The surface this nanobody covers on phage integrase from Actinobacillus minor is a lysine-rich stretch of strands and the neighbouring loop, with helices alongside. All structures and outcomes here are computed, so each shift in binding is a prediction that no experiment has checked.

Target: MKIKNAKPKAKDYSLFDGYNLHLLIKPNNSKLWKFIYQSPETGKRIKLSLGKYPFKTLTEAREEARNYYKLLSDGICPKTHLE

Starting nanobody: QVQLQESGGGLVQAGGSLTLSCAVSGLTSSTNDIGWFRQAPGKEREFVAAIRWSGGSTYYTDSVKGRFTISRDNAKNTVFLQMNSLKPEDTAVYYCAATRLGYGDSDDYEDLFAYWGQGTQVTVSS

Predicted complex (target, then binder):
């Protein structure tokens, strides 16, 4: 994932880092970590906000995403688990 | 679960300084961010500053950069907002707030703050 070269565009766009981790880049150059998955409980698409780049680093976001990905592999919904 | 209690508000003359404190309890994750917001009479609440509870990285809105400093004392579970060079436009109720992972699905960082204190008044006289 090439965060340093990512520039804002006229519309929202995302960079994908694997393990359902995305970086949402807004036109105002705000960058937000998202974990996006299909709920094993309901089948609905869920987008979890994990925090703001660079305040939350790539390393931290990756660690969290890998943990949530593991929950999914065990059939556990990360959003329900956090609540 | 997370509880926040502000203190240190008051009346101060323009050009003066004031330190706000936020007592924090019930944190369950080192990934929580603690921040300060403010709301002036007749205006929308606005973001001021935030600190990562783990690691201590900070982030400020442009209007306070160079004048305000957010910091923490982990031994006392306290977050501080040092406000220097105060101006009448800094007059507001100041709120301490905390994020929670998974709270809401907004694409705006400021909407991720799930826990709020009751607020403390800061008044800057000319």
């Amino acid at each position: 994932m090439k965060i340093k070269n990512a520039k804002p565009k006229a519309k929202d766009y995302s960079l994908f880092d694997g393990y359902n981790l995305h970086l949402l880049i807004k036109p105002n150059n705000s960058k937000l970590w998202k974990f996006i998955y299909q709920s094993p409980e309901t089948g609905k698409r869920i987008k979890l906000s994990l925090g703001k780049y660079p305040f939350k680093t790539l390393t931290e976001a990756r660690e969290e995403a890998r943990n949530y990905y593991k929950l999914l592999s065990d059939g556990i919904c990360p959003k329900t688990h956090l609540e | 679960q997370v509880q926040l209690q502000e203190s240190g508000g008051g009346l101060v003359q323009a050009g003066g300084s004031l330190t706000l404190s936020c007592a924090v309890s019930g944190l369950t994750s080192s990934t929580n961010d603690i921040g300060w917001f403010r709301q002036a009479p007749g205006k929308e609440r606005e973001f001021v500053a935030a600190i990562r509870w783990s690691g201590g990285s900070t982030y400020y809105t442009d209007s306070v950069k160079g004048r305000f400093t957010i910091s923490r004392d982990n031994a006392k579970n306290t977050v501080f907002l040092q406000m220097n060079s105060l101006k009448p436009e800094d007059t507001a109720v100041y709120y301490c707030a905390a994020t929670r992972l998974g709270y809401g699905d907004s694409d705006d960082y400021e909407d991720l703050f799930a826990y709020w204190g009751q607020g403390t008044q800061v008044t800057v006289s000319s």

Residues are numbered sequentially along each chain, without an antibody numbering scheme. Every change is in the binder, and each candidate is compared with the working design, the best so far.

## Candidate 1

In CDR2, R52 lies against target F55 and K56, hydrogen-bonds to the F55 backbone and forms a salt bridge with E60. What does R52F do?

Result: Predicted affinity is far lower, and no reliable pose emerges. Phenylalanine can make neither polar interaction, which probably explains the loss.

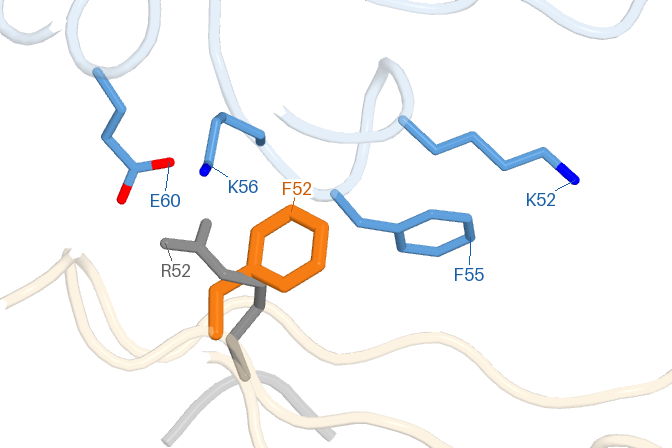
R52F near target F55, K56 and E60, with the old side chain gray, the new one orange and target residues blue. Each close-up shows one of several predicted models, with close polar atoms joined by dashes; the description keeps to bonds found in a majority of the models.

## Candidate 2

L101 in CDR3 rests on target L50. How does L101T fare?

Result: It scores above the starting nanobody and becomes the working design. T101 rests on target L82 instead; a smaller, more polar side chain may let the loop settle better.

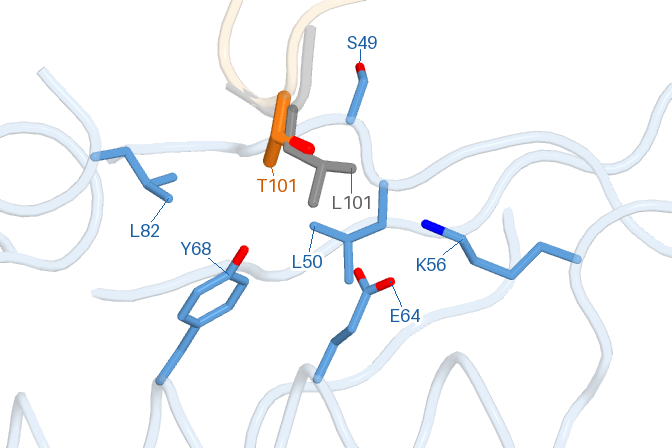
L101T near target L50, Y68 and L82.

## Candidate 3

S54 grazes target E60, the S106 backbone hydrogen-bonds to target K34 and S49, and Y109 lies against target K52 and F55. What follows from S54L, S106G and Y109W together?

Result: Predicted affinity decreases and the pose is uncertain, leaving no clear culprit.

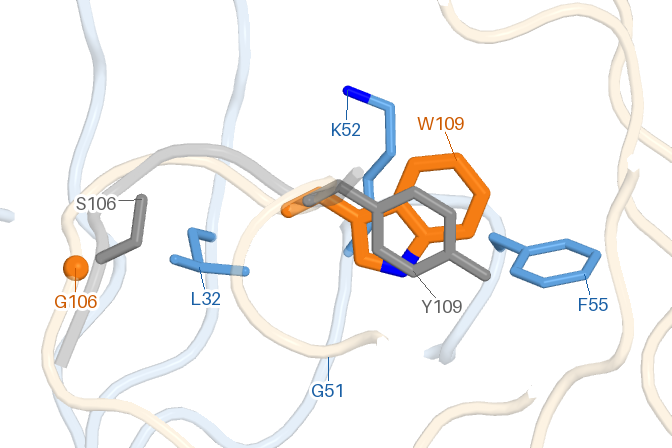
Y109W and S106G, with target L32, K52 and F55.

## Candidate 4

D105 in CDR3 only brushes target K34. Does D105E, one carbon longer, matter?

Result: Predicted affinity increases, and the change is kept. E105 forms a salt bridge with target K79 and a backbone hydrogen bond to K34, while binder Y103 gains contact with target S49, L50 and G51. The extra length probably brings the charge within reach of K79.

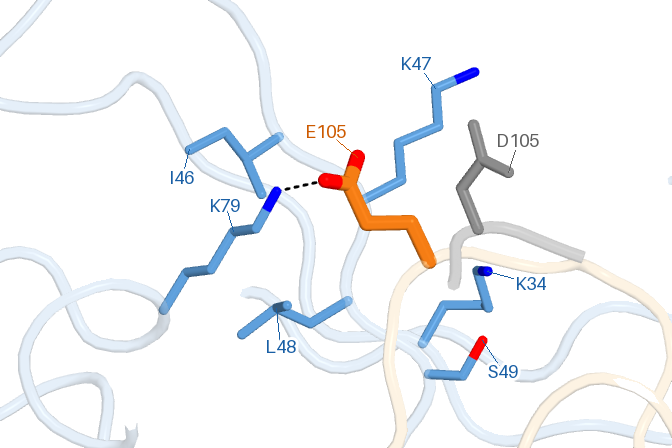
D105E near target K34, K47 and K79.

## Candidate 5

R52 pairs with target E60, G102 skims target L48, S49, Y68 and L82, and G104 shares a backbone hydrogen bond with target S49. What about R52Q, G102S and G104P?

Result: This candidate scores far below the working design, with no dependable pose. Losing the charge or restricting the glycine-rich loop could each contribute.

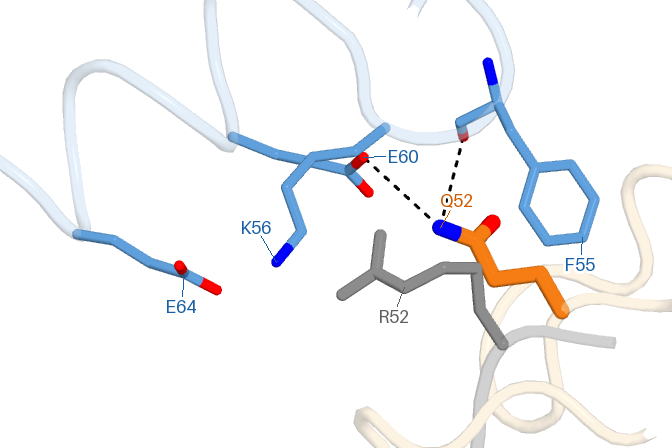
R52Q near target F55, K56 and E60.

## Candidate 6

Y109 in CDR3 sits against target L32, K52 and F55. What does Y109W do alone?

Result: Predicted affinity decreases sharply, and the binder cannot be placed with confidence. The double ring may be too bulky here, though it is unclear why candidate 3, which shares it, loses less.

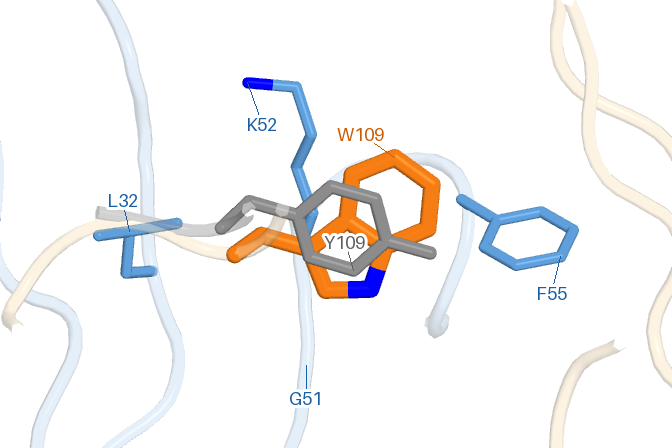
Y109W near target L32, K52 and F55.

## Candidate 7

R52 and E105 form salt bridges with target E60 and K79, and L112 touches target S49. Where do R52N, E105D and L112E lead?

Result: Predicted affinity is much lower, without a trustworthy pose. Both salt bridges are probably lost, but the three effects cannot be separated.

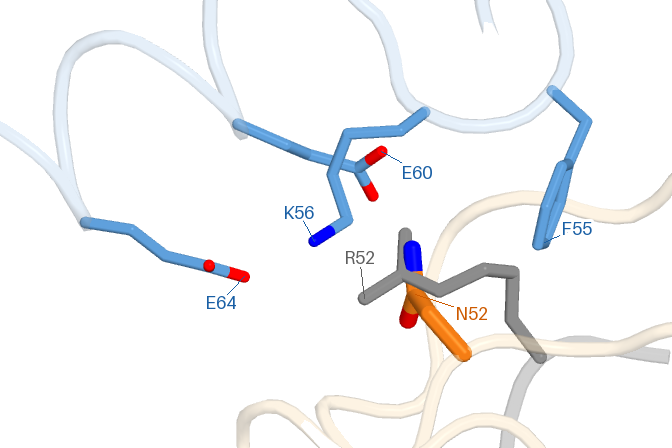
R52N near target F55, K56 and E60.

## Candidate 8

D33 in CDR1 touches target F55, Y59 in CDR2 touches target K52 and F55, and G104 bonds to the target S49 backbone. How do D33P, Y59W and G104V fare?

Result: The trio scores far below the working design, and its pose is unresolved. Reshaping the space around F55 or crowding CDR3 might be responsible.

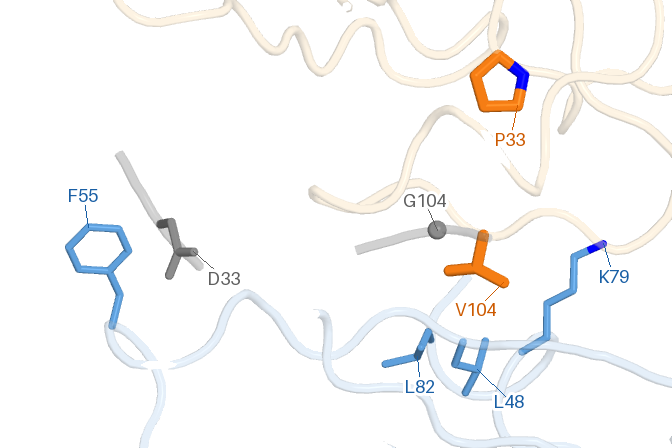
G104V and D33P, with target L48, F55 and K79.

## Candidate 9

R52 and Y109 both contact target F55, while G104 pairs with the backbone of target S49. What happens with R52L, G104K and Y109R?

Result: Predicted affinity decreases steeply, and no convincing pose appears. Beyond the loss of R52, two new positive charges may be repelled by the target's lysines.

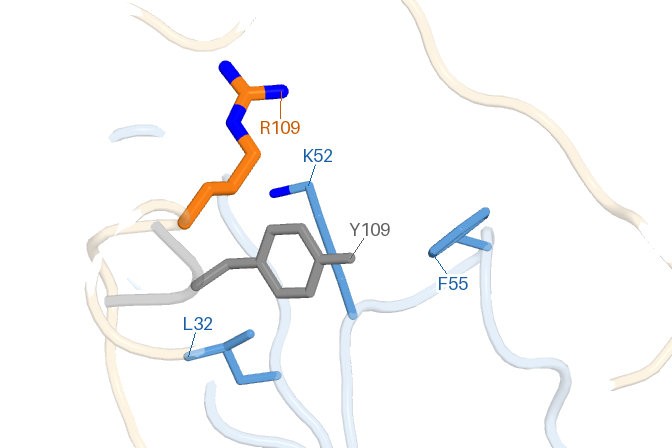
Y109R, laid onto the earlier design's pose, with target L32, K52 and F55.

## Candidate 10

T31 in CDR1 grazes target K56 and E64, T101 now only skims target Y68 and L82, and E105 pairs with target K79. What do T31S, T101L and E105D bring?

Result: Predicted affinity is lower. S31 hydrogen-bonds to target E64 and L101 touches L50 and L82, but D105 holds no steady contact and binder Y103 leaves target residues 49 to 51. Undoing both earlier gains probably outweighs the new bond.

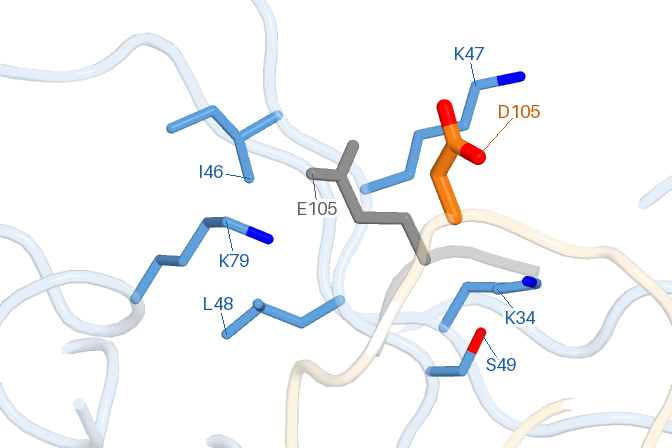
E105D near target K34, K47 and K79.

## Candidate 11

R52 rests on target F55 and pairs with E60, close to the like charge of K56. How does R52Y compare?

Result: It scores below the working design. Y52 lies against target F55, K56 and E60 and hydrogen-bonds to E60, while binder A50 loses contact with F55. The hydroxyl seems a partial substitute for the salt bridge, one that phenylalanine lacks.

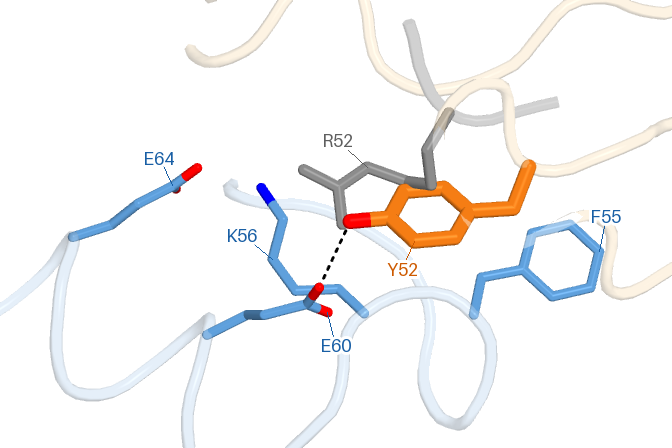
R52Y near target F55, K56 and E60.

## Candidate 12

D107 in CDR3 touches target L24 and forms a salt bridge with K34, near the like-charged D12. What is the effect of D107I?

Result: Predicted affinity is far lower, with no reliable pose. Pairing with K34 apparently matters more than relieving repulsion or offering L24 a hydrophobic partner.

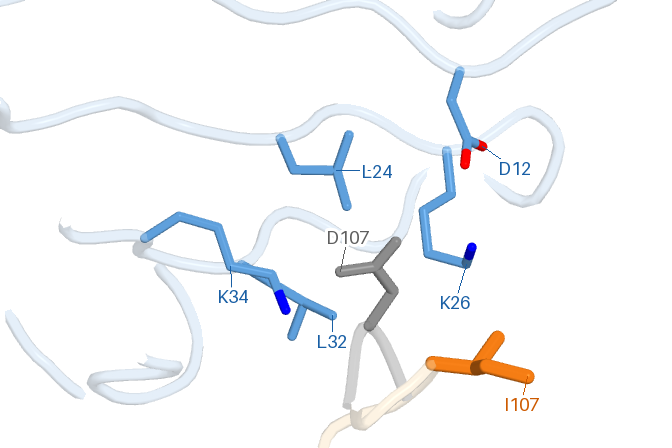
D107I near target D12, L24 and K34.

## Candidate 13

S57, Y59 and Y109 all touch target F55; both tyrosines also meet target K52, and Y109 reaches L32. What comes of S57N, Y59I and Y109F?

Result: Predicted affinity increases, and all three enter the working design. N57 adds a hydrogen bond to the target F55 backbone, while I59 and F109 stay against K52 and F55. The new bond and a more hydrophobic rim may both help; no change is tested alone.

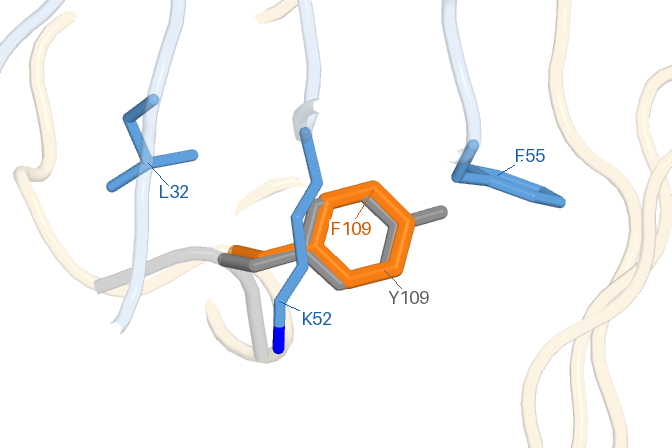
Y109F near target L32, K52 and F55.

## Candidate 14

G102 skims target L48, S49, Y68 and L82, the S106 backbone bonds to target S49, and F109 meets target K52 and F55. How do G102D, S106G and F109L perform?

Result: They score far below the working design, leaving the pose in doubt. Crowding at binder position 102, a looser loop or the missing ring could each play a part.

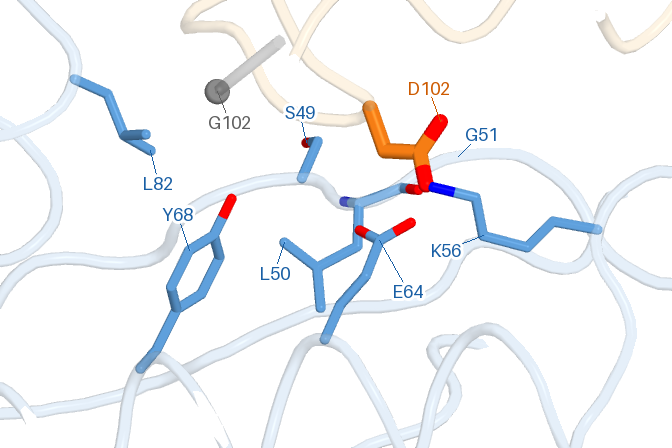
G102D, laid onto the earlier design's pose, with target S49, Y68 and L82.

## Candidate 15

T58 grazes target F55, G104 bonds to the target S49 backbone, and D108 forms a salt bridge with target K26. What do T58V, G104D and D108E do?

Result: Predicted affinity is higher, and all three are carried forward. Each position keeps its contact. Nearby, binder G102 gains backbone hydrogen bonds to target Y68 and T80, and Y103 meets target H81. CDR3 appears to reseat itself, perhaps helped by more negative charge, though the credit cannot be divided.

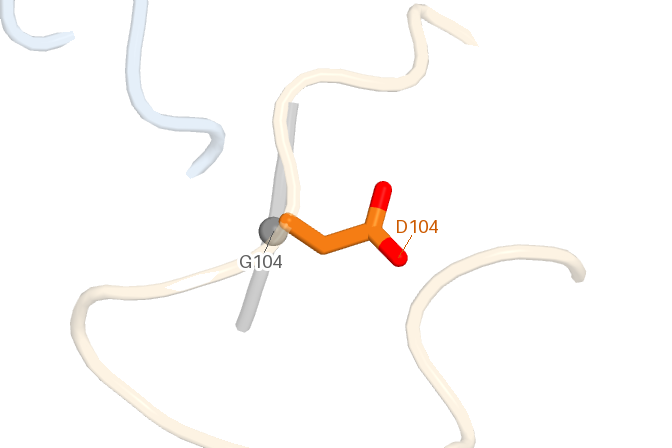
G104D, with no target residue close enough to be drawn.

## Candidate 16

R52 and D107 form salt bridges with target E60 and K34, and T101 brushes target Y68 and T80. What about R52Q, T101F and D107Y?

Result: Predicted affinity decreases greatly, and no credible pose remains. Removing two charged partners is a likely cause, consistent with the single changes at those positions.

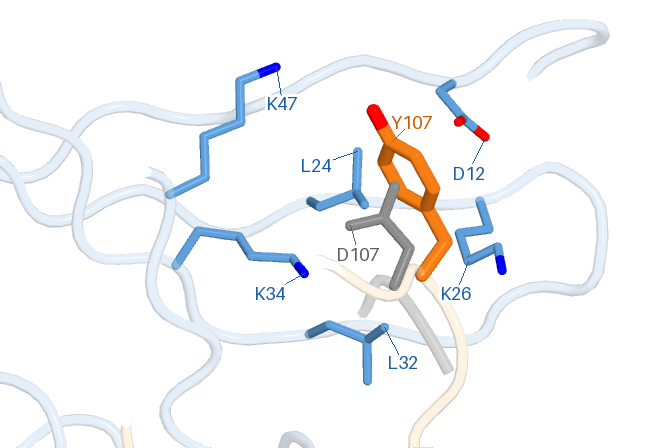
D107Y near target D12, L24 and K34.

## Candidate 17

D104 bonds to the target S49 backbone, E105 lies along target I46, K47 and L48 while pairing with K79, and F109 meets target K52 and F55. How do D104G, E105D and F109Y fare?

Result: The candidate scores below the working design. Y109 keeps the ring's contacts, and binder T101 and S106 pick up target L82 and K34 respectively. However, G104 and D105 make no steady contact, and the links to target Y68, T80 and H81 vanish, suggesting that CDR3 has slipped.

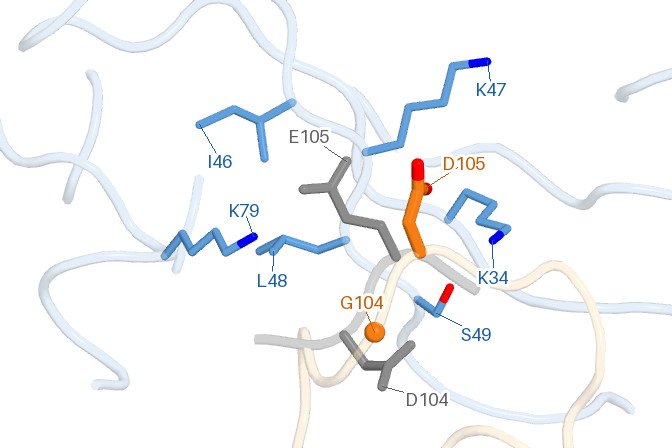
E105D and D104G, with target K34, S49 and K79.

## What the target wants

Candidate 15 is the best overall, with a confidently modelled interface and far higher predicted affinity than the start. It carries S57N, T58V, Y59I, L101T, G104D, D105E, D108E and Y109F.

Final nanobody: QVQLQESGGGLVQAGGSLTLSCAVSGLTSSTNDIGWFRQAPGKEREFVAAIRWSGGNVIYTDSVKGRFTISRDNAKNTVFLQMNSLKPEDTAVYYCAATRTGYDESDEFEDLFAYWGQGTQVTVSS

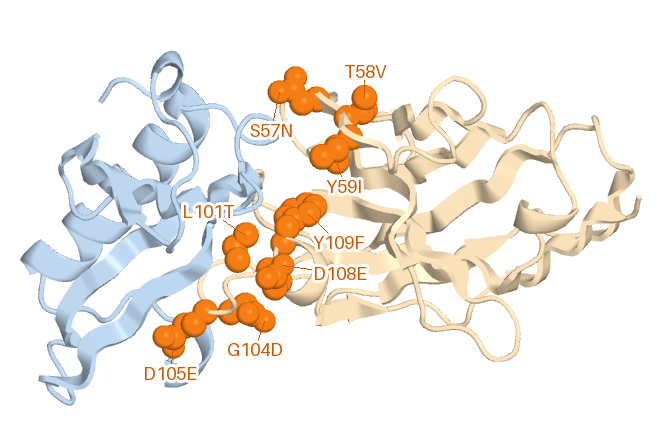
The whole final complex, with the target pale blue, the binder pale orange and side chains that differ from the start as orange spheres.

The predictions favor an acidic CDR3 facing the target's lysines: E105 reaching K79, D107 pairing with K34 and E108 with K26. They favor threonine over leucine at binder position 101, and a loop whose backbone bonds to target S49 through D104 and S106, and to Y68 and T80 through G102.

Around target F55, they favor arginine at binder position 52, paired with target E60, and a single aromatic ring at 109. N57 and I59 fit here too, although their support, like that for D104 and E108, comes from grouped changes.

In the binder, the predictions argue against replacing R52 with an uncharged residue, shortening E105, making position 107 hydrophobic or enlarging position 109 to tryptophan.